Side-chain changes in a nanobody modelled against aminodeoxychorismate synthase component 2

The starting design was a 125-residue nanobody, modelled with its CDR3 lying along a strand of the target and its CDR2 side against a helix. The target was aminodeoxychorismate synthase component 2 from Bacteroidota, possibly just one domain of it. None of these nanobodies was made or assayed, and all structures and binding outcomes are predictions.

Target sequence: MNLSEVYHGVSTSIALVQPVSGKSEKLFQGLPERIEVGRYHSWIVIDENFPASLEVTARDEHGYIMALQHKQFDVQGVQFHPESVLTPDGETIMRNWLR

Starting nanobody sequence: QVQLVESGGGSVQAGGSLRLSCAASGYTFSIAMMGWFRQAPGKEREGVAALSRDGRYTYYADSVKGRFTVSLDNAKNTVYLQMNSLKPEDTALYYCAALQLIFFGRSPPDFIDYWGQGTQVTVSA

Modelled complex:
Amino acid sequence: MNLSEVYHGVSTSIALVQPVSGKSEKLFQGLPERIEVGRYHSWIVIDENFPASLEVTARDEHGYIMALQHKQFDVQGVQFHPESVLTPDGETIMRNWLR
Amino acid sequence: QVQLVESGGGSVQAGGSLRLSCAASGYTFSIAMMGWFRQAPGKEREGVAALSRDGRYTYYADSVKGRFTVSLDNAKNTVYLQMNSLKPEDTALYYCAALQLIFFGRSPPDFIDYWGQGTQVTVSA
């Protein structure tokens, strides 16, 4: 796969979502409730068949899941590219991931 | 899914150098960032260094800045940690970890274990 296609993504606004488990959210600490992120895929995460062990931590303007975390373990996932120039807060997300 | 395998640990005298490697296999396109954590006896696991896959972002813990260098070989899907000027305080089990993109076209993620098994680094005074 040619990596040059990754930076042709689109900027998407995402809203941070309060975790339902009450567990602290890790990746977006210190960021405003809404940030811009770069996404490079048409794939979306939908709520249908969403694993019970995971919880949503961000959604886009259409309600699609853009970030999640495990309710118990220190495991996170995102549907955007933190490394993209279209994700201005990517360095903060990386630092938070490492805490 | 992705598997991470560390290597390169060992014993060295203070002031010495080691280079750790972490090879990622499986659906590696899903990896956005890779990093190194360590856990010394009796302590919590702590972040050491990381970089984004495109090299745009790098992070170093204050305790290793200037001594450790993280790098990535995208052709081999391998992240390296070059550790120079090692101190006894660097003695720990070193783990590789990855931050992954989710739901990349084939199935929902089942990523509970994004950590390698760890590689021991022991630094003698």
């Amino acid at each position: 796969m040619n990596l040059s296609e990754v930076y042709h993504g689109v900027s998407t606004s995402i809203a941070l979502v309060q975790p339902v488990s009450g567990k602290s959210e890790k990746l977006f600490q210190g960021l405003p409730e809404r940030i811009e992120v770069g996404r490079y895929h048409s794939w979306i995460v939908i709520d249908e068949n969403f694993p019970a062990s995971l919880e949503v931590t961000a959604r886009d303007e259409h309600g699609y899941i853009m970030a999640l975390q495990h309710k118990q373990f220190d495991v996170q996932g995102v549907q955007f590219h933190p490394e993209s120039v279209l994700t201005p807060d990517g360095e903060t997300i990386m630092r938070n991931w490492l805490r | 899914q992705v598997q991470l395998v560390e290597s390169g640990g060992g014993s060295v005298q203070a002031g010495g150098s080691l280079r750790l490697s972490c090879a990622a296999s499986g659906y590696t396109f899903s990896i956005a960032m890779m990093g190194w954590f360590r856990q010394a006896p009796g302590k919590e696991r702590e972040g050491v260094a990381a970089l984004s896959r495109d090299g745009r972002y790098t992070y170093y813990a204050d305790s290793v800045k200037g001594r450790f260098t993280v790098s990535l070989d995208n052709a081999k899907n391998t992240v390296y940690l070059q550790m120079n000027s090692l101190k006894p305080e660097d003695t720990a089990l070193y783990y590789c970890a990855a931050l992954q993109l989710i739901f990349f076209g084939r199935s929902p993620p089942d990523f509970i274990d994004y950590w390698g098994q760890g590689t021991q680094v022991t630094v003698s005074a």

Numbering is sequential along each chain and follows no antibody scheme. Nanobody Q100 and I102, in CDR3, formed backbone hydrogen bonds with target V78. Nanobody M33, F37, A50, Y57, Y59, A97 and L99 together covered the target's helical patch of M94, R95, W97 and L98. Each step below changed the nanobody and was compared with the template, the best design up to that point.

Step 1 combined R56W and T58S, at CDR2 positions without steady target contact, with L101A, at a CDR3 leucine resting on target H81. The variant ranked far worse and could not be placed reliably. Loss of the leucine's contact may have mattered, but so may an altered CDR2 shape.

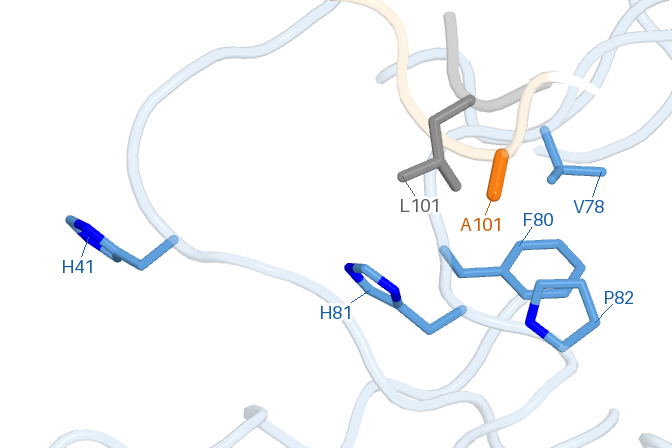
L101A near target V78, H81 and P82, with the old side chain gray, the new one orange and target residues blue, as in all close-ups. Only one of the repeated predictions is pictured each time, with dashes for its possible hydrogen bonds; the discussion ignores those that don't recur across predictions.

Step 2 paired I102A with G105M in CDR3. The isoleucine lay against target V45, L68 and G77 through Q79, while the glycine only grazed target W43. This pair ranked far worse, with no dependable binding mode. Removing bulk at one site while stiffening another may have unsettled the loop in this template.

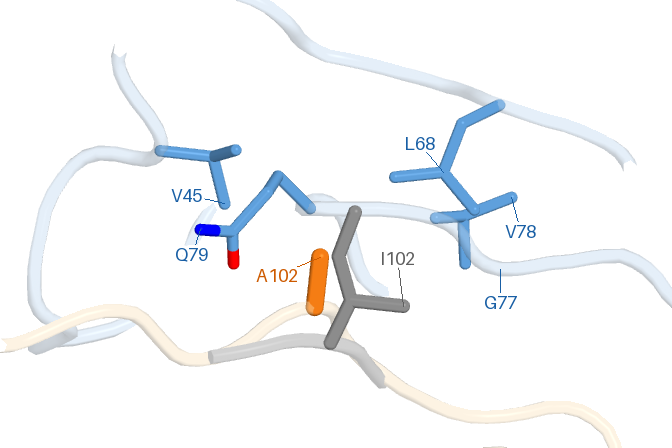
I102A with target V45, L68, G77, V78 and Q79.

In step 3, I102A was joined by Y57S and L99S. The tyrosine had covered target E83 and M94, and the leucine target Q76 and W97. The result was a far worse ranking and an uncertain pose. Nonpolar surface had been stripped from both the helix and strand contacts, probably more than the interface could spare.

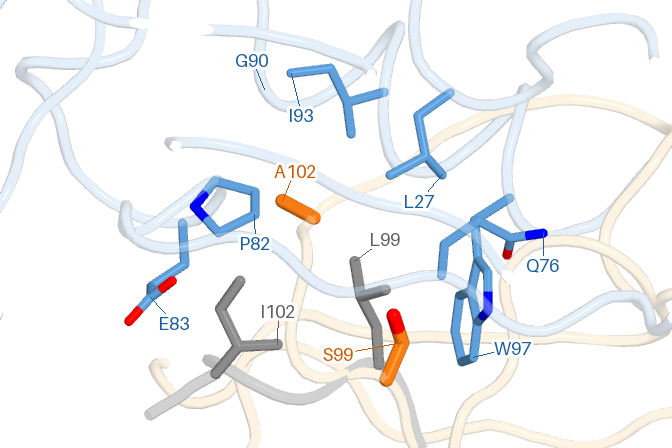
I102A and L99S, overlaid on the earlier design's pose, with target residues including L27, Q76 and W97.

Step 4 gave those same positions large side chains, through Y57R, L99F and I102M. It ranked far worse, and no convincing complex emerged. A rigid ring may fit poorly where leucine had met target W97, although the changes could not be separated.

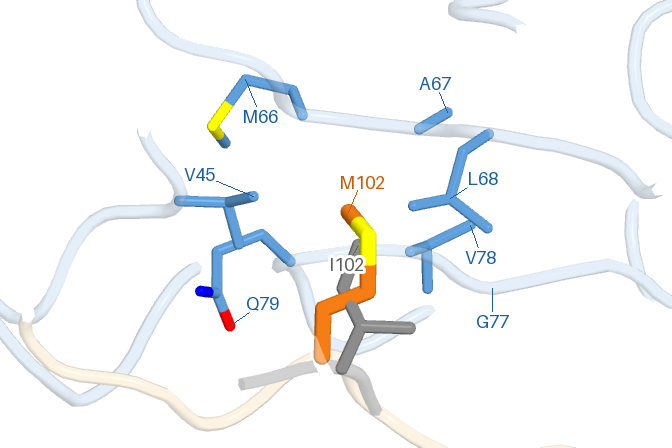
I102M with target V45, L68, V78 and neighbouring residues.

Step 5 replaced CDR3 phenylalanines through F103S and F111V. The former had brushed target W43, V45 and Q79, and the latter target V75. The ranking hardly moved, and the template was kept. S103 still lightly touched target W43 and Q79, while V111 had no steady partner, suggesting that neither ring contributed much in this design.

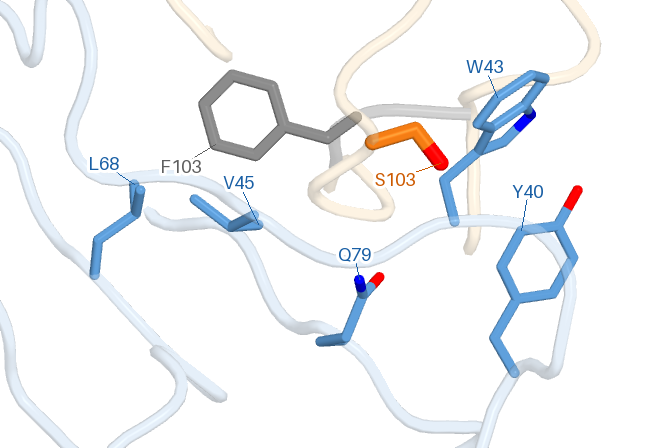
F103S with target Y40, W43, V45, L68 and Q79.

Step 6 comprised A50S, D54E and G105T. The CDR2 alanine sat against target W97 and L98, whereas the aspartate and glycine only skimmed target E83 and W43, respectively. The design ranked far worse and lacked a trustworthy pose. A hydroxyl against a nonpolar patch and a longer acid near a glutamate were both plausible liabilities.

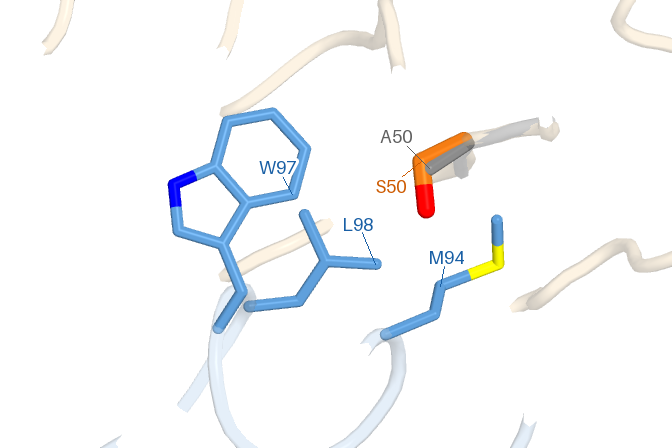
A50S, overlaid on the earlier design's pose, with target M94, W97 and L98.

Step 7 brought together Y57R, Y59T and G105M. The tyrosines had lain against target E83 and M94, and M94 and R95, respectively, and the glycine had scarcely reached the target. This design ranked better and became the template. R57 kept the tyrosine's partners, T59 met target M94 and L98, and M105 reached target F50 and L68. The methionine's new nonpolar contacts and an arginine near acidic E83 may both have helped. Y57R and G105M had each appeared in poorly ranked variants, so the accompanying changes evidently mattered.

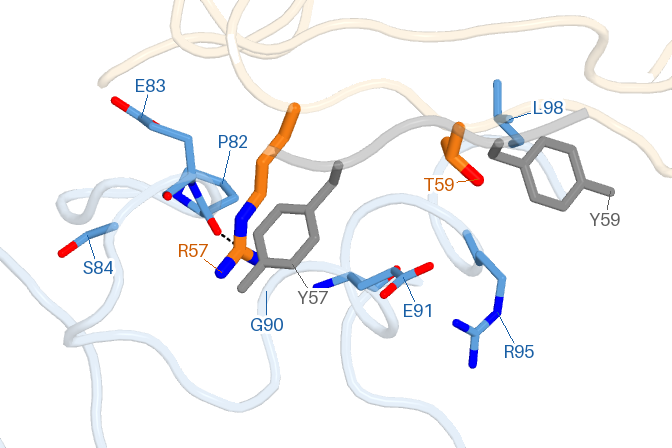
Y57R and Y59T with target residues including P82, E83, R95 and L98.

Step 8 introduced R57N and R106P. R57 contacted target E83 and M94, and R106, in CDR3, lightly touched target I46. The variant ranked about level with the template and was not carried forward. N57 retained only target M94, P106 had no steady contact, and nanobody F111 settled on target V75. The positive charge at position 57 therefore seemed dispensable in this combination.

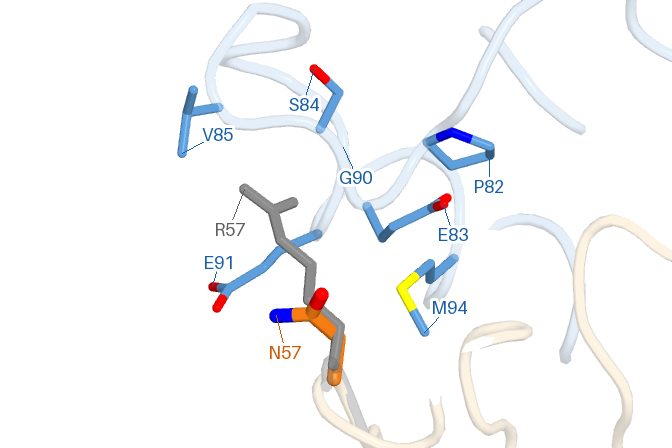
R57N with target residues including P82, E83 and M94.

Step 9 combined F29L, at a CDR1 position without steady target contact, with I102A. The isoleucine now touched target V45, A67, L68 and G77 through Q79. A better ranking made this the new template. A102 kept target L68 and the backbone pairing with V78, and gained a hydrogen bond to Q79. Nanobody F103 now lay against target V45 and also bonded to Q79 through its backbone, while nanobody D54 gained contact with target E83 and L101 left target H81. The smaller residue may have let the loop seat more closely, though L29, still without a target partner, could have contributed indirectly. Since I102A with G105M had fared badly in step 2, any benefit apparently depended on the rest of the sequence.

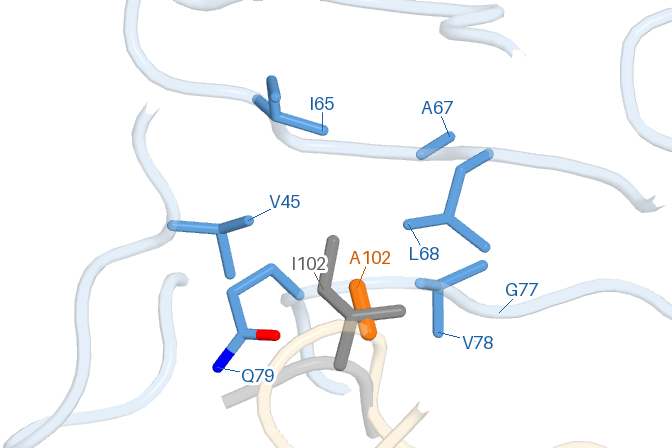
I102A with target residues including V45, L68, V78 and Q79.

In step 10, S52F replaced a CDR2 serine beside target E83, and F111N removed a ring now resting on target F73 and V75. The variant ranked worse. F52 spread across target P82, E83, G90, E91 and M94, but the pose shifted, N111 found no steady partner, and nanobody A102 lost target L68. The new ring's contacts apparently did not repay those losses.

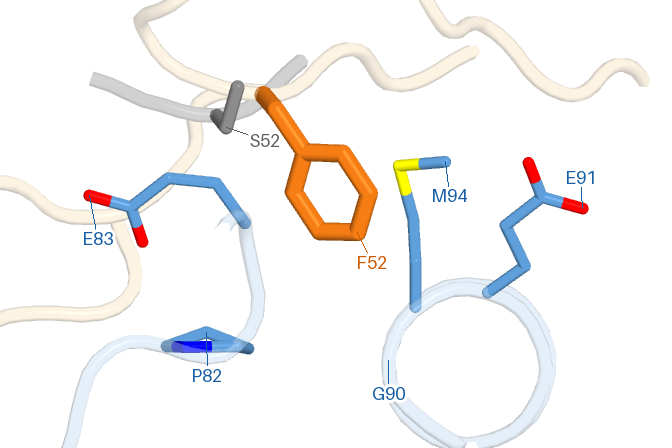
S52F with target P82, E83, G90, E91 and M94.

Step 11 applied L99N, A102G and M105G. By then the leucine touched target L27, Q76 through V78 and W97, the alanine target L68, V78 and Q79, and the methionine target L54, L68, Q76 and G77. The design ranked far worse, and its position on the target was unresolved. Much of the loop's nonpolar contact surface was gone, and the glycines probably made it more flexible.

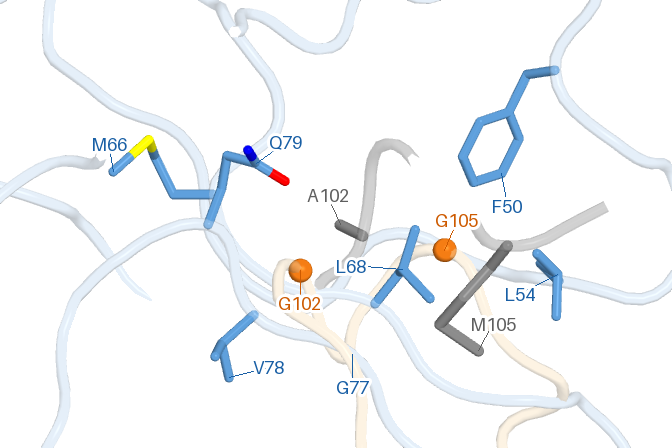
A102G and M105G, overlaid on the earlier design's pose, with target residues including L54, L68 and V78.

Step 12 added positive charges through L51R and L101K. L51, in CDR2, had only glanced target M94, whereas L101 lay against target Y40 and W43. The outcome was a far worse ranking. R51 remained marginal to the interface, K101 made only light contacts, and nanobody F103 and F104 lost their hold on target V45, Q79 and W43. New hydrogen bonds from nanobody R57 to the backbone of target S84 and T87 did not compensate. Lysine probably suited the aromatic patch poorly, although R51 may also have disturbed the fold.

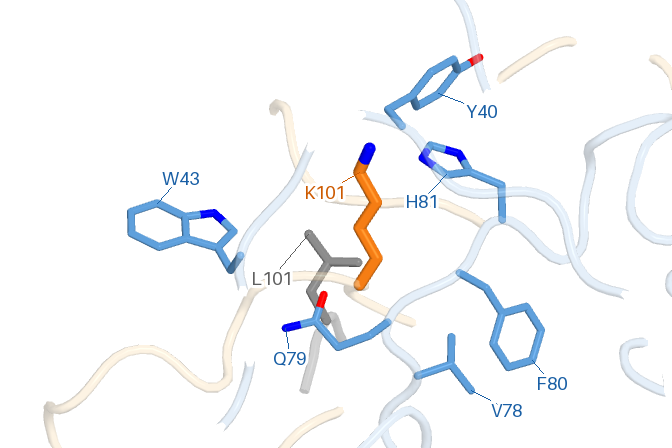
L101K with target residues including Y40, W43 and H81.

Step 13 added acids through G35D, Q100E and F103D. The CDR1 glycine was just within reach of target W97, the glutamine paired with the backbone of target V78, and the phenylalanine covered target W43 and V45. The variant ranked far worse, without a credible pose. Burying carboxylates against largely nonpolar surfaces would be expected to cost binding energy.

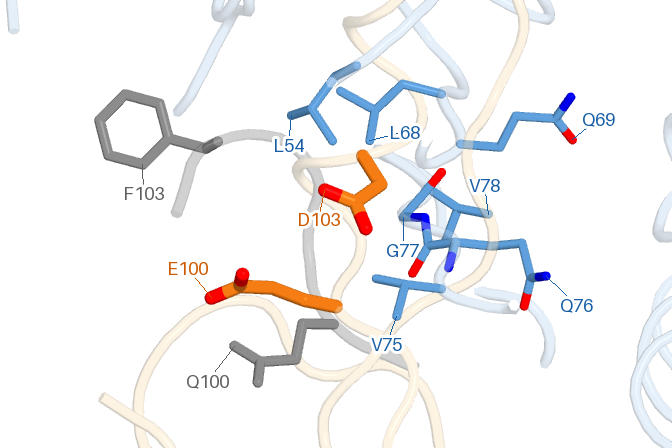
F103D and Q100E, overlaid on the earlier design's pose, with target residues including L68, Q76 and V78.

Step 14 consisted of A32V, D54N and L99Y. The CDR1 alanine skimmed target Y40 and V78, the aspartate sat close to the like charge of target E83, and the leucine bridged the strand and target W97. This set ranked far worse and could not be positioned with confidence. Any relief of charge repulsion may have been outweighed by crowding from the tyrosine or valine.

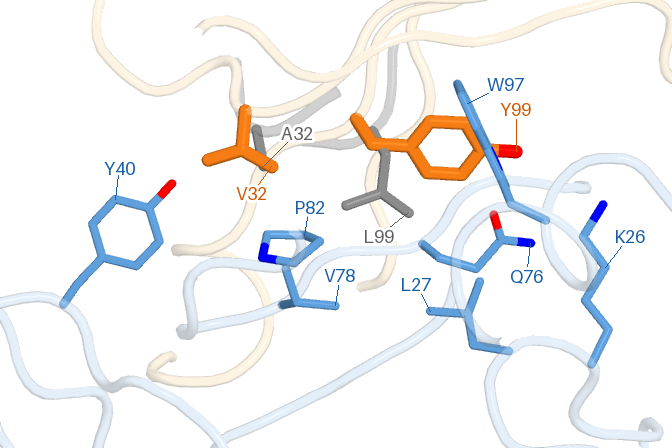
L99Y and A32V, overlaid on the earlier design's pose, with target residues including L27, Y40, V78 and W97.

Step 15 combined R57T, L99G and A102I. R57 had hydrogen-bonded to the backbone of target P82 and touched E83 and M94, while L99 and A102 lined the strand around target V78. The ranking was far worse, and no reliable pose was obtained. Isoleucine at 102 had been compatible with earlier templates, making the cavity expected from L99G a likelier cause.

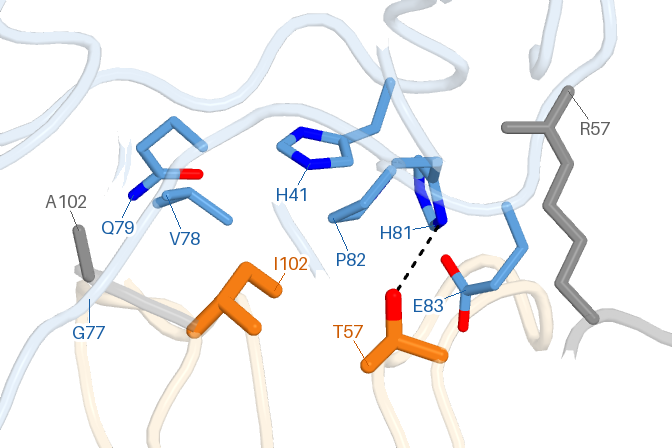
A102I and R57T with target residues including V78, Q79, P82 and E83.

Step 16 introduced T59I, A102V and F111L. The threonine touched target M94 and R95, the alanine target L68, V78 and Q79, and the phenylalanine target F73 and V75. The design ranked worse. I59 extended to target E91 and L98, V102 kept the backbone bonds, and L111 exchanged target F73 for L54. However, nanobody F103 lost target V45 and its bond to Q79, and nanobody K65 approached the like charge of target R95. The branched valine may have displaced the neighbouring F103, undoing part of the fit gained in step 9.

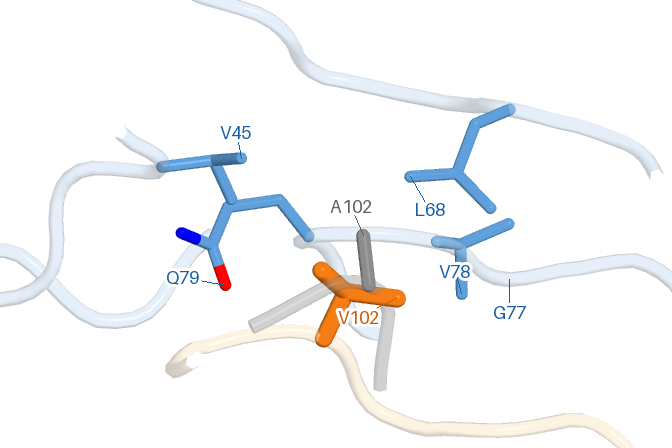
A102V with target V45, L68, G77, V78 and Q79.

Step 17 enlarged alanines through A50V and A97L. Both had touched target W97, and A50 also met L98. This pair ranked far worse. The new side chains kept those partners and V50 added target M94, but nanobody T59 lost M94 and F103 lost target V45 and Q79. The extra bulk probably wedged the surfaces apart.

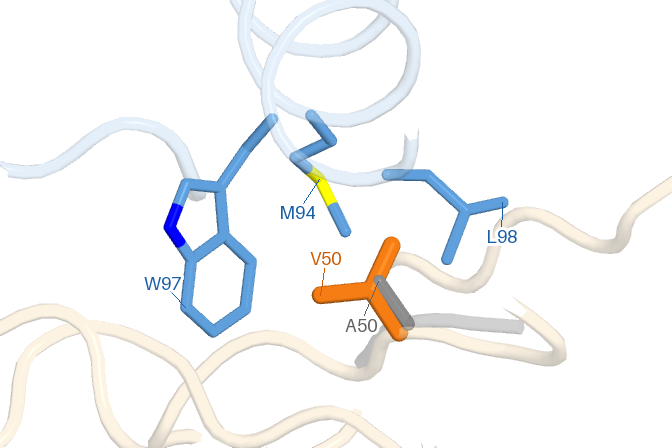
A50V with target M94, W97 and L98.

Step 18 paired T59R, at the threonine beside target M94 and R95, with Y114H, at a CDR3 tyrosine on target V75. It ranked far worse. R59 added target L98 but brought its positive charge close to R95, H114 had no steady contact, and nanobody F104 lost target W43. Repulsion and reduced aromatic contact were both likely contributors.

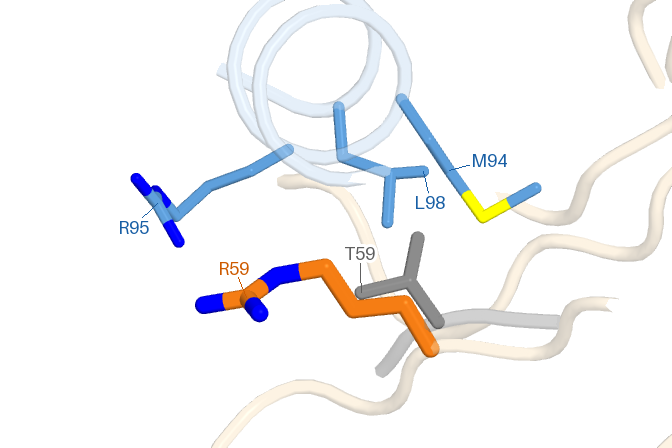
T59R with target M94, R95 and L98.

The best design overall was that of step 9, carrying F29L, Y57R, Y59T, I102A and G105M. It ranked far better than the start, and its interface was predicted with moderate confidence.

Final nanobody sequence: QVQLVESGGGSVQAGGSLRLSCAASGYTLSIAMMGWFRQAPGKEREGVAALSRDGRRTTYADSVKGRFTVSLDNAKNTVYLQMNSLKPEDTALYYCAALQLAFFMRSPPDFIDYWGQGTQVTVSA

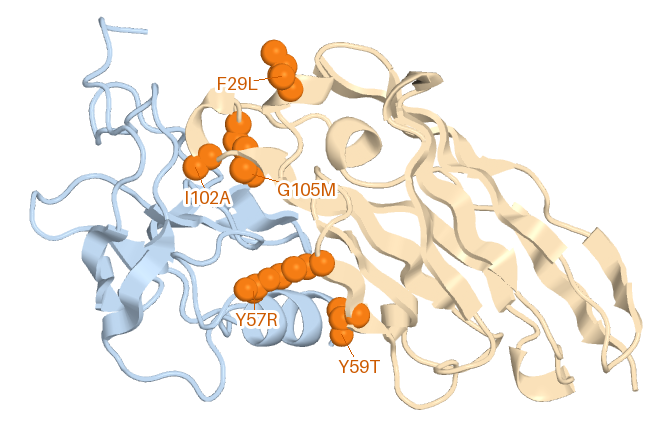
The final complex, with the target pale blue, the nanobody pale orange and the side chains that differ from the start as orange spheres.

For this target, the predictions favor a CDR3 whose backbone pairs with target V78 and Q79 through nanobody positions 100, 102 and 103, with nonpolar side chains around it. These include leucine at 99 between the strand and target W97, leucine at 101 against target Y40 and W43, and methionine at 105 near target L68. Alanine was favored at 102 in the later sequence, where F103 reached target V45. Aromatic residues at 111 and 114 covered target V75, although F111 had been dispensable at the start. On the helical patch, the predictions favor small alanines at nanobody 50 and 97 against target W97, an uncharged threonine at 59 near target R95, and arginine, or possibly asparagine, at 57.

The predictions argue against added bulk opposite target W97, charges on the nonpolar patches, and positive charge beside target R95. Every variant that replaced nanobody L99 ranked far worse. Because changes were always made in groups, these preferences remain inferences, and a side chain that gained contacts of its own often came with losses elsewhere in the interface.